The target is a DUF7508 domain-containing protein from the TACK group.

Target sequence: MLNRDNTWSDWLDFNEETISKIPQSAGVYMMHASMKILFIGGSENIKKSIQEKEKEPCISKATRVRYMQTGSYEQVSEDLIKDYQDRHEGNIPQCMSVG

Starting nanobody, numbered sequentially along its chain: QVQLVESGGGLVQAGGSLRLSCAASGRTDSIKTMGWFRQAQGKEREFVATIYWKLDITYYTNSVKGRFTISRDDATNTVYLQMNSLKPEDTAIYYCAAALKGWLFLMDNESDYDYWGQGTQVTVSS

Predicted structure:
Amino acid sequence: MLNRDNTWSDWLDFNEETISKIPQSAGVYMMHASMKILFIGGSENIKKSIQEKEKEPCISKATRVRYMQTGSYEQVSEDLIKDYQDRHEGNIPQCMSVG
Amino acid sequence: QVQLVESGGGLVQAGGSLRLSCAASGRTDSIKTMGWFRQAQGKEREFVATIYWKLDITYYTNSVKGRFTISRDDATNTVYLQMNSLKPEDTAIYYCAAALKGWLFLMDNESDYDYWGQGTQVTVSS
């Protein structure tokens, strides 16, 4: 049930059962489809944030989610996005564009 | 160039503990991730644990969760693997690895890592 703080969960199926088990805590999360990261997020409440994002058309295409509990979620999410950009010619994940 | 030196291996009874160390030297400011792999006799090298150097973000293979803890010391550029509740199945050569790239997926594949240590033997007797 609980992951250790600052430890990634496994990649889990992106569905209601998984989301119901996600702790209401500060942390970061990522969604992917076919090994392509679609979204990287951080929040004071990752469960609530993931529930909201699940409804967005782009993100709804994701099949996997992972999360990590951390109080440093702003810094961690910024670092994860930067690392994504370093590997993808400066691009951000597909589902993170404005609008 | 990065050099990695493992230490702390040895013989231990089942149920016992060992702490492995991996000291990094050279151009260590470029390291973003460090990890541990192990190779049992006659088997392929397998992932054990990894740590994202800046914020202590970790990930573990399932068979070691709750028993092993990866950690680091910024002052000495050293990564540790605290191994508790050891089992004969943990017997292997343990390798330290370092990567110059960030943490986007599991970082659990050998090809994700750029530098490797020489390995240190851990033997767990029943």

All structures and binding outcomes here are computed predictions, not measurements.

Step 1. Would the nanobody variant Lys32→Asn/Lys101→Asp be expected to bind better or worse than the starting design?

Prediction: Worse. Lys32 in CDR1 forms salt bridges with target Asp83 and Asp86, while Lys101 in CDR3 lies against the like-charged target Arg87. The variant cannot be placed confidently on the target. Losing the salt bridges may outweigh any relief of repulsion, but neither substitution is tested alone. The starting design remains the incumbent, the best so far.

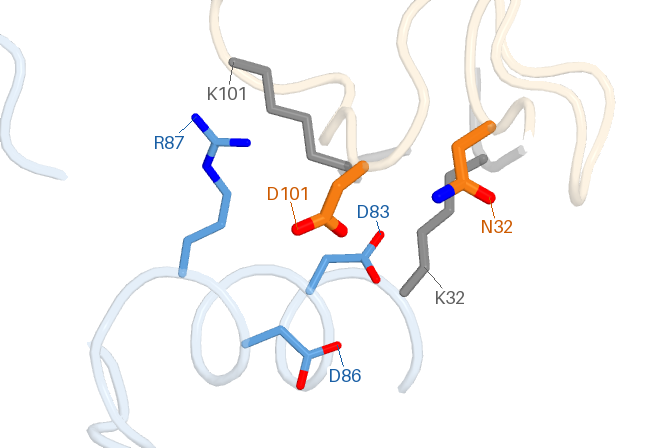
Lys32→Asn/Lys101→Asp near target Asp83, Asp86 and Arg87, with old side chains gray, new ones orange and target residues blue. The close-ups each come from a single predicted structure, whose polar contacts are dashed; only those that persist from model to model count as bonds in the text.

Step 2. Is Leu55→Val predicted to strengthen or weaken binding?

Prediction: It weakens binding and is dropped. Leu55 in CDR2 rests against Gln75 and Val76 on a target helix. Valine is shorter and branches closer to the backbone, so it may fit that surface less well, though there is no reliable structure to confirm this.

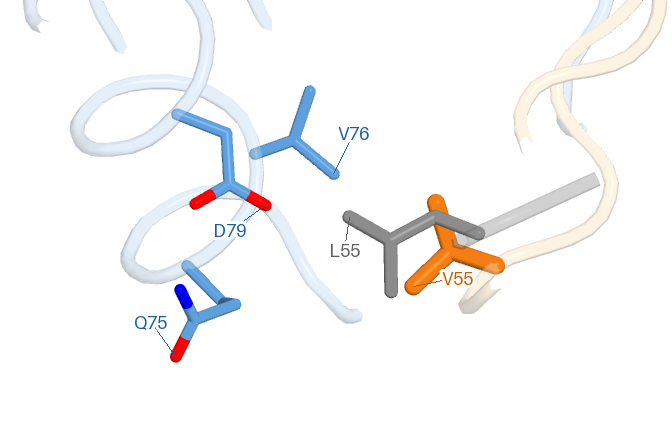
Leu55→Val beside target Gln75, Val76 and Asp79.

Step 3. If we make Tyr59→Phe, do we lose predicted affinity?

Prediction: Yes, it falls, so Tyr59 stays. This CDR2 residue lies against target Trp8 and hydrogen-bonds to target Asp10. The variant's placement is uncertain, but phenylalanine keeps the ring and lacks only the hydroxyl, which suggests that the hydrogen bond matters.

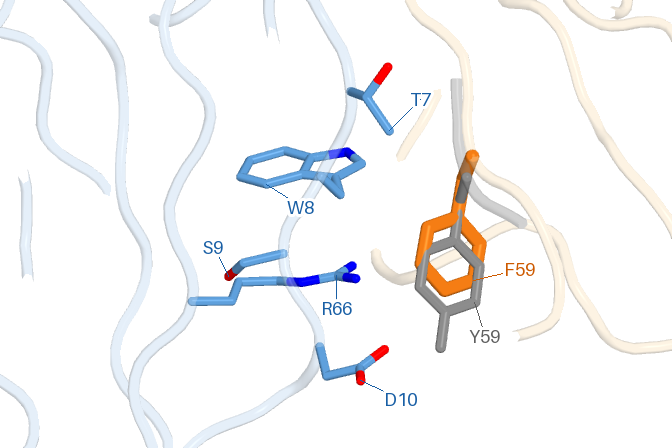
Tyr59→Phe with target Trp8, Asp10 and Arg66.

Step 4. Would Lys54→Val/Leu104→Ile be expected to bind better or worse than the incumbent?

Prediction: Worse, and the pair is discarded. Lys54 in CDR2 makes a salt bridge with target Asp79, and Leu104 in CDR3 touches target Tyr84. Valine cannot pair with an acid, and isoleucine changes the shape of a hydrophobic contact. No dependable complex emerges, and either change could be responsible.

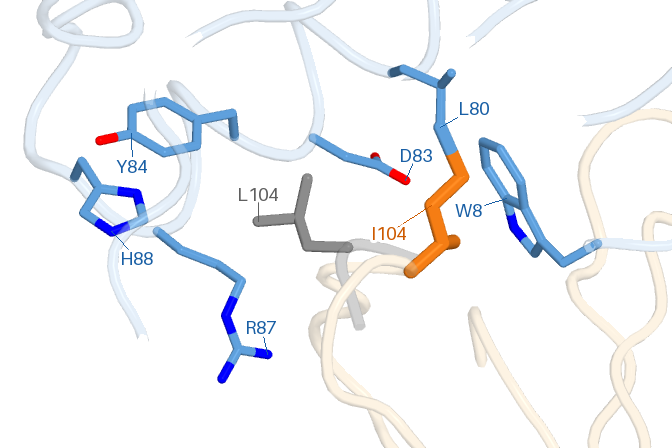
Leu104→Ile near target Leu80, Asp83 and Tyr84.

Step 5. Is Lys54→His predicted to strengthen or weaken binding?

Prediction: It weakens binding, so Lys54 is retained. Histidine is shorter than lysine and mostly uncharged at neutral pH. It probably cannot replace the salt bridge to target Asp79, although the variant's own contacts are unresolved.

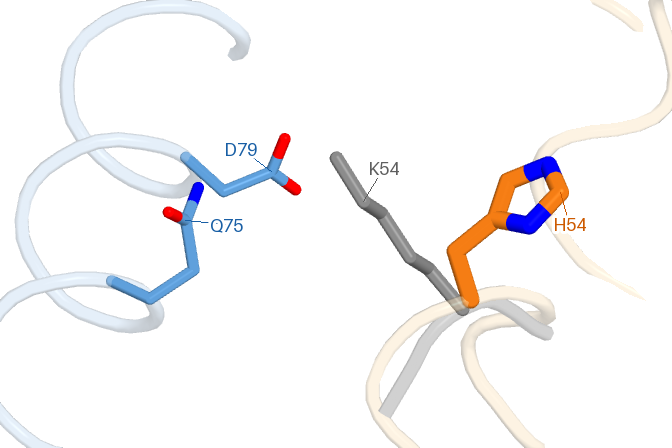
Lys54→His beside target Gln75 and Asp79.

Step 6. Does Leu55→Tyr cost us predicted affinity?

Prediction: No, we gain it. Tyr55 keeps leucine's contacts with target Gln75 and Val76 and also reaches target Asp79, touching it and forming a hydrogen bond. A backbone hydrogen bond to target Asn6 appears too. A ring tipped with a hydroxyl seems to suit this patch, where a hydrophobic surface adjoins an acid. This variant becomes the incumbent.

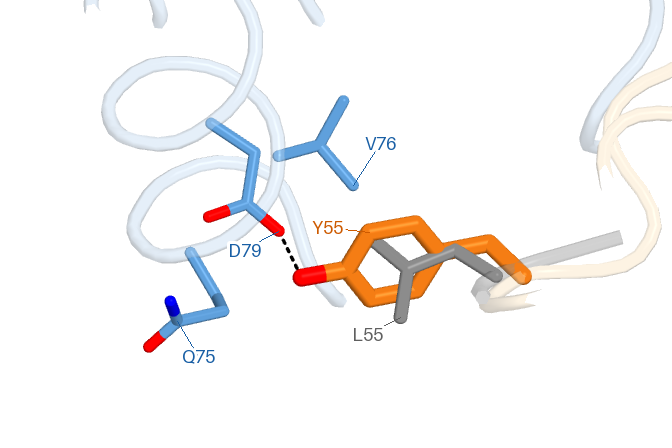
Leu55→Tyr with target Gln75, Val76 and Asp79.

Step 7. Would Ile57→Tyr/Gly102→Val be expected to bind better or worse than the incumbent?

Prediction: Far worse, and neither is kept. Ile57 in CDR2 nestles against target Trp8 and Met68, while Gly102 in CDR3 only grazes target Asp83. The variant finds no convincing position on the target. Tyrosine may crowd the first site, or valine may restrict a loop shape that glycine allows.

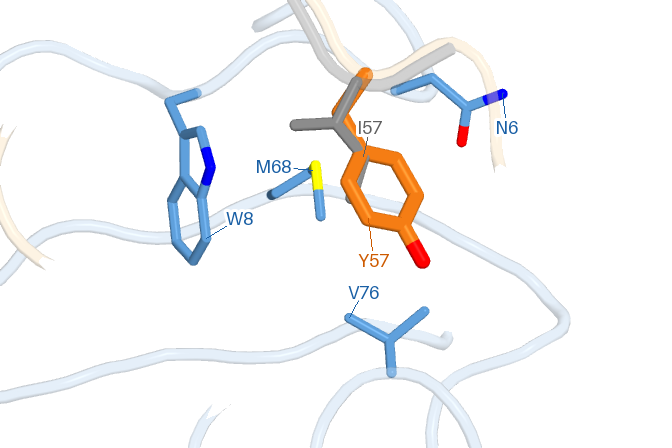
Ile57→Tyr among target Asn6, Trp8, Met68 and Val76.

Step 8. Is Phe105→Gln predicted to strengthen or weaken binding?

Prediction: It strengthens binding. In the incumbent, Phe105 in CDR3 contacts target Met30, Ile37 and Tyr84 and has a backbone hydrogen bond to target Arg66. Gln105 keeps only that bond, and the nanobody shifts. Its Trp103 leaves target Arg87 for Asp79 and Leu80, and its Tyr59 settles against target Asp10. Backbone hydrogen bonds from Tyr55 to target Asn6 and from Leu104 to target Trp8 are lost.

The local contacts do not explain the gain, though removing the ring may let the whole nanobody sit more favorably. Gln105 joins Tyr55 in the incumbent.

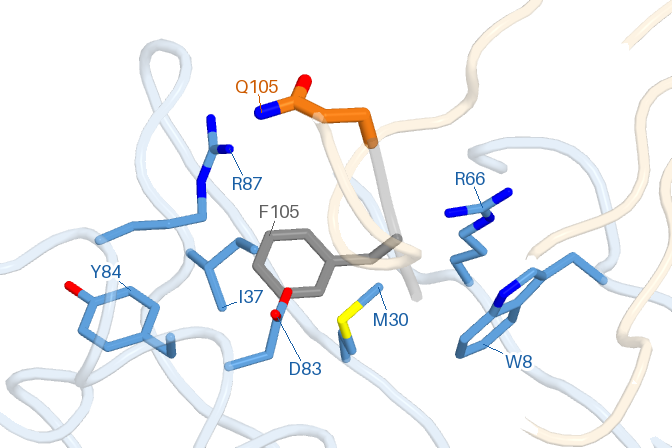
Phe105→Gln near target Met30, Ile37, Arg66 and Tyr84.

Step 9. If we make Leu104→Phe/Asn109→Gly, do we lose predicted affinity?

Prediction: Yes, it falls, and the incumbent stands. Leu104 touches target Ile37, Asp83 and Tyr84. Phe104 gives up Ile37, reaches target Arg87 and His88, and gains backbone hydrogen bonds to target Arg66 and Asp83. However, binder Lys54 and Trp103 lose packing against target Asp79, and Trp103 also leaves target Leu80. The larger ring may unsettle its neighbors. CDR3 position 109 has no lasting target contact in either form, but glycine there could loosen the loop.

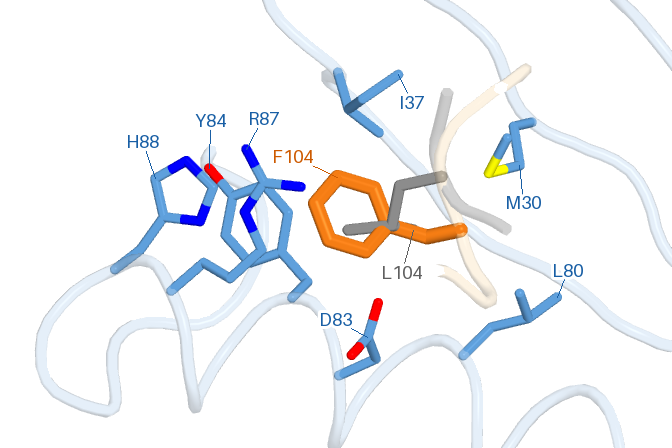
Leu104→Phe with target Ile37, Asp83, Tyr84, Arg87 and His88.

Step 10. Would Tyr52→Asn/Thr58→Leu be expected to bind better or worse than the incumbent?

Prediction: Worse, so both CDR2 residues stay as they are. Tyr52 leans on target Trp8 and hydrogen-bonds to target Arg66, whereas Asn52 holds no steady contact. Leu58 preserves the backbone pairing with target Asn6 and Trp8, but replaces threonine's hydrogen bond to target Thr7 with simple packing. Elsewhere, Leu104 trades target Tyr84 for Asp79, against which binder Lys54 loses its packing. The missing ring and hydrogen bonds could each contribute.

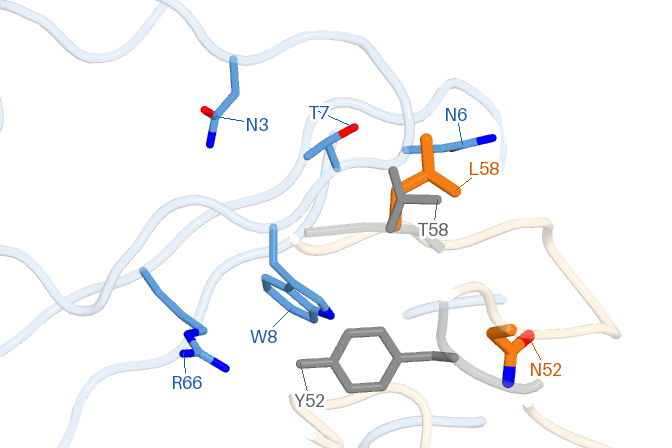
Tyr52→Asn/Thr58→Leu beside target Asn6, Thr7, Trp8 and Arg66.

Step 11. Is Thr58→Ile/Leu104→Arg predicted to strengthen or weaken binding?

Prediction: It weakens binding greatly and is set aside. Isoleucine lacks the hydroxyl that Thr58 offers target Thr7. Arginine brings a long, charged side chain to where Leu104 meets target Ile37, Asp83 and Tyr84, a partly hydrophobic site near target Arg87. Either could be costly, and no trustworthy structure is available for comparison.

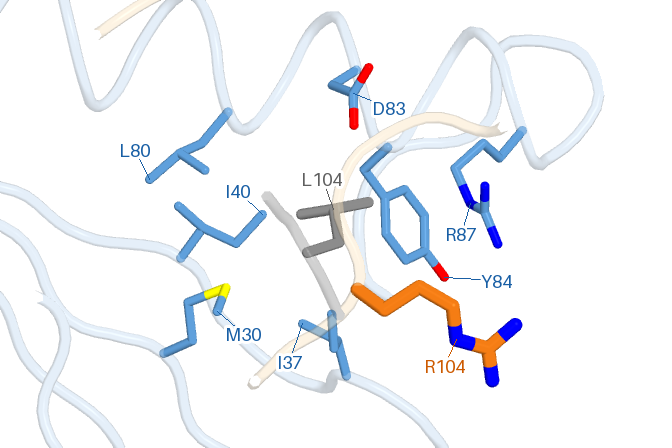
Leu104→Arg, laid onto the earlier design's pose, near target Ile37, Asp83, Tyr84 and Arg87.

Step 12. Does Leu104→Phe/Gln105→Phe cost us predicted affinity?

Prediction: Yes, it falls, and the pair is dropped. Phe104 moves from leucine's site to target Trp8 and Leu80 and takes over the backbone hydrogen bond to target Arg66. Phe105 spreads across target Trp11, His32, Met35 and Ile37. Tyr55 regains its bond to target Asn6, and Trp103 exchanges target Asp79 for Arg87. Packing is lost between Tyr59 and target Asp10, and between Leu106 and target Trp11. The added hydrophobic contact apparently does not repay the rearrangement.

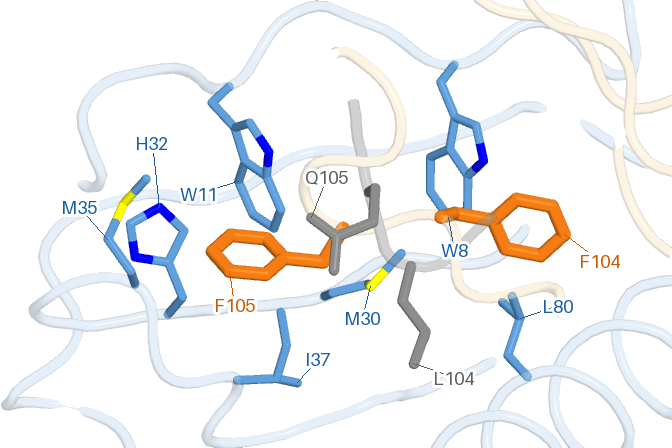
Leu104→Phe/Gln105→Phe among target Trp8, Trp11, His32, Met35, Ile37 and Leu80.

Step 13. Would Tyr59→Asp be expected to bind better or worse than the incumbent?

Prediction: Far worse, so Tyr59 remains. The tyrosine lies against target Trp8 and Asp10 and hydrogen-bonds to the latter. The variant cannot be positioned reliably, but aspartate removes the ring and would put a negative charge beside Asp10, probably turning attraction into repulsion.

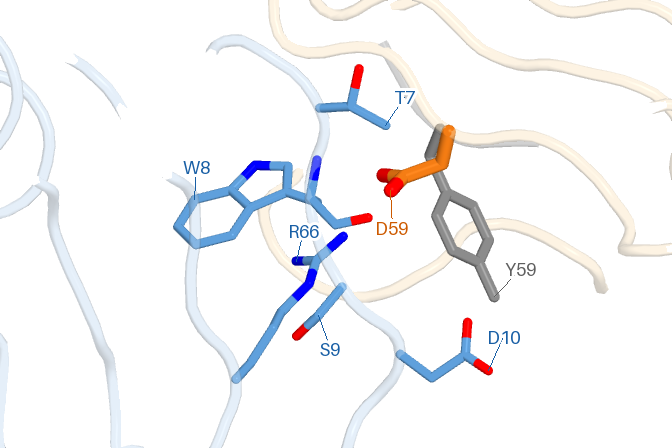
Tyr59→Asp, laid onto the earlier design's pose, with target Trp8, Asp10 and Arg66.

Step 14. Is Trp103→Arg/Leu106→Pro predicted to strengthen or weaken binding?

Prediction: It strengthens binding greatly. In CDR3, Trp103 covers target Val76, Asp79 and Leu80, while Arg103 merely brushes target Asp83. Leu106 contacts target Trp11 and Arg66, and Pro106 contacts target Trp8 and Arg66. The nanobody shifts, restoring backbone hydrogen bonds from Tyr55 to target Asn6 and from Leu104 to target Trp8, and its framework Thr69 hydrogen-bonds to target Arg4. Binder Lys54, Ile57 and Leu104 lose packing against target Asp79, Trp8 and Asp83, respectively.

Proline may stiffen the loop in a useful shape, and arginine may suit the acidic helix, but their shares cannot be separated. Both enter the incumbent, alongside Tyr55 and Gln105.

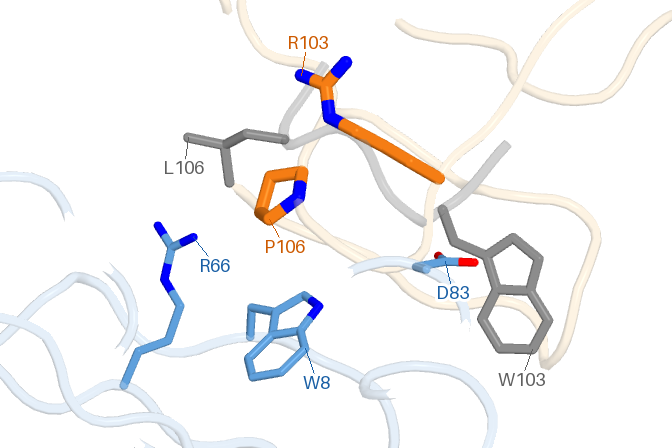
Trp103→Arg/Leu106→Pro near target Trp8, Arg66 and Asp83, with the old binder laid onto the new pose.

Step 15. If we make Tyr55→Phe/Gln105→Phe, do we lose predicted affinity?

Prediction: Yes, it falls, and the incumbent holds. Phe55 touches target Gln75 instead of Val76 and loses the hydrogen bonds to target Asn6 and Asp79. Gln105 now contacts only target Met30, to which Phe105 adds Ile37, Leu80, Asp83 and Tyr84. The lost bonds may be responsible, or the ring at 105 may itself be unfavorable, as step 8 suggests.

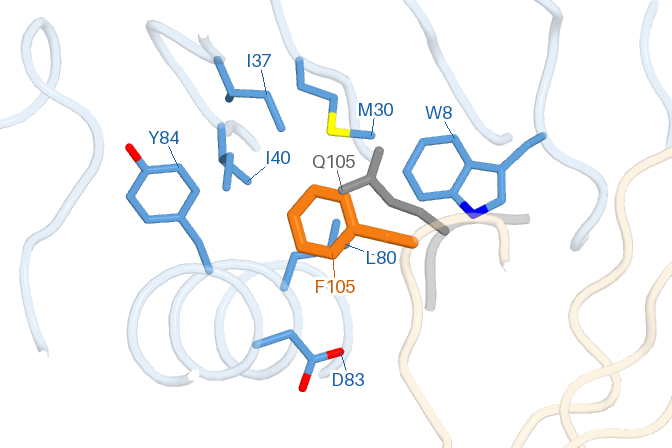
Gln105→Phe among target Met30, Ile37, Leu80, Asp83 and Tyr84.

Step 16. Would Tyr55→Leu/Gln105→Met be expected to bind better or worse than the incumbent?

Prediction: Neither; it is about the same, and the incumbent stays. Leu55 keeps the backbone hydrogen bond to target Asn6 but loses target Val76 and Asp79, and Thr69 lets go of target Arg4. Met105 touches target Leu80 as well as Met30. Flexible methionine may offset the losses, or tyrosine may matter less in this arrangement.

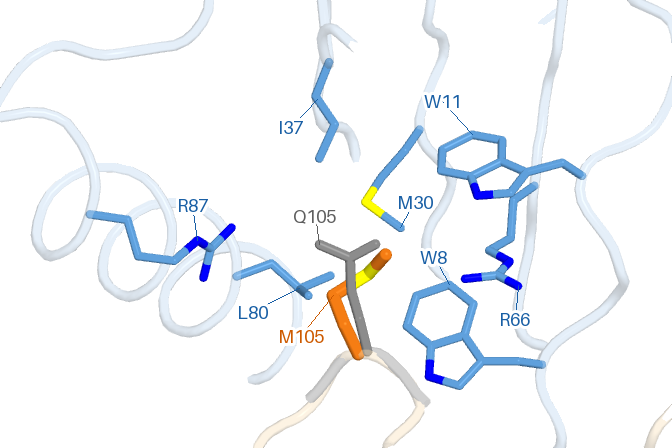
Gln105→Met with target Met30, Ile37, Arg66 and Leu80.

Step 17. Is Lys54→Gly/Tyr55→Ile predicted to strengthen or weaken binding?

Prediction: It weakens binding greatly and is discarded. Gly54 has no stable contact, and Ile55 retains only the backbone bond to target Asn6. Target Asp79 thus loses both the salt bridge and the hydrogen bond from CDR2, a likely cause of the drop. Binder Arg103 also comes up against target Arg87, which may add repulsion.

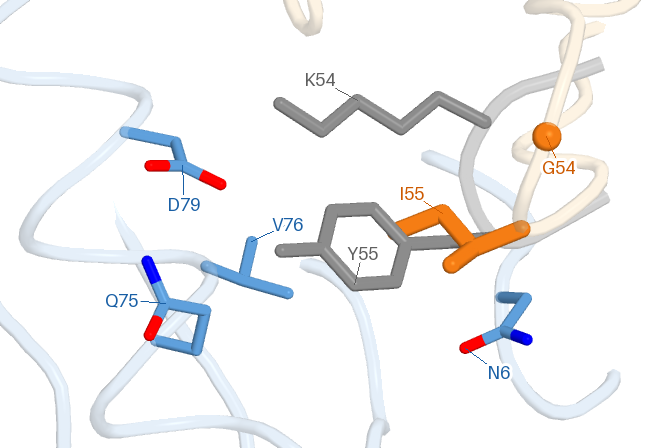
Lys54→Gly/Tyr55→Ile beside target Asn6, Gln75, Val76 and Asp79.

Step 18. Does Leu104→Asp cost us predicted affinity?

Prediction: Yes, it falls sharply, so Leu104 is kept. The leucine sits against target Asp79 and Leu80, with a backbone hydrogen bond to target Trp8. No credible complex is obtained for the variant. Aspartate would bury a charge beside a hydrophobic residue and another acid, which plausibly explains the loss.

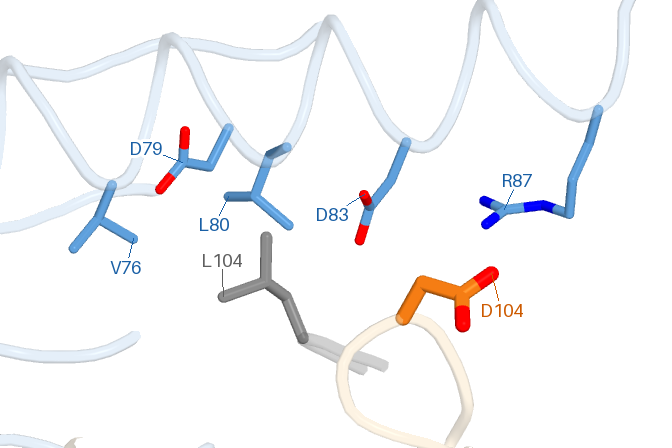
Leu104→Asp, laid onto the earlier design's pose, near target Asp79, Leu80 and Asp83.

Step 19. Would Tyr55→Gly be expected to bind better or worse than the incumbent?

Prediction: Worse, and Tyr55 stays. Glycine only skims target Asn6, giving up the contact with target Val76 and the hydrogen bonds to Asn6 and Asp79. The bond from Thr69 to target Arg4 also disappears, suggesting that the tyrosine helps seat this side of the nanobody.

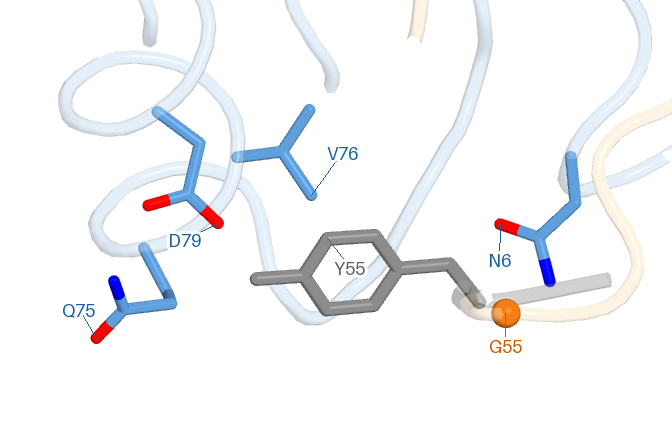
Tyr55→Gly with target Asn6, Gln75, Val76 and Asp79.

The best design overall is the one from step 14. It carries Leu55→Tyr/Trp103→Arg/Phe105→Gln/Leu106→Pro, has a confidently modelled interface, and is predicted to bind far better than the starting nanobody.

Final sequence: QVQLVESGGGLVQAGGSLRLSCAASGRTDSIKTMGWFRQAQGKEREFVATIYWKYDITYYTNSVKGRFTISRDDATNTVYLQMNSLKPEDTAIYYCAAALKGRLQPMDNESDYDYWGQGTQVTVSS

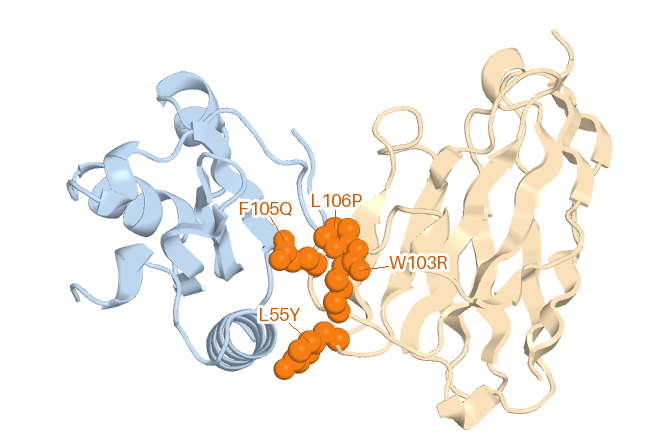
The whole final complex, with the target pale blue, the binder pale orange and the side chains that differ from the start as orange spheres.

Against this target, the predictions favor a binder whose CDR2 pairs with the target loop from Asn6 to Asp10. Thr58 bonds backbone to backbone with target Asn6 and Trp8 and also hydrogen-bonds to target Thr7. Position 59 does best with tyrosine, offering a ring to target Trp8 and a hydroxyl to target Asp10. Hydrophobic Ile57 covers target Met68, while framework Tyr60, Lys65 and Thr69 engage target Thr7, Asp10 and Arg4, respectively.

At the target helix, the predictions favor a positive Lys54 for target Asp79, Tyr55 for target Val76 and Asp79, and hydrophobic Leu104 for target Leu80. In the rest of CDR3 they favor Arg103 and Pro106 together, and a flexible, uncharged residue at 105: glutamine, or methionine, which does about as well when paired with Leu55.

They disfavor aspartate at binder positions 59 and 104, loss of the charge at 54, valine or glycine at 55, and phenylalanine at 105. Extra aromatic contact from CDR3 is a poor guide here, since variants that add it are predicted to bind worse, while both CDR3 gains involve removing an aromatic side chain and a shift in how the nanobody sits.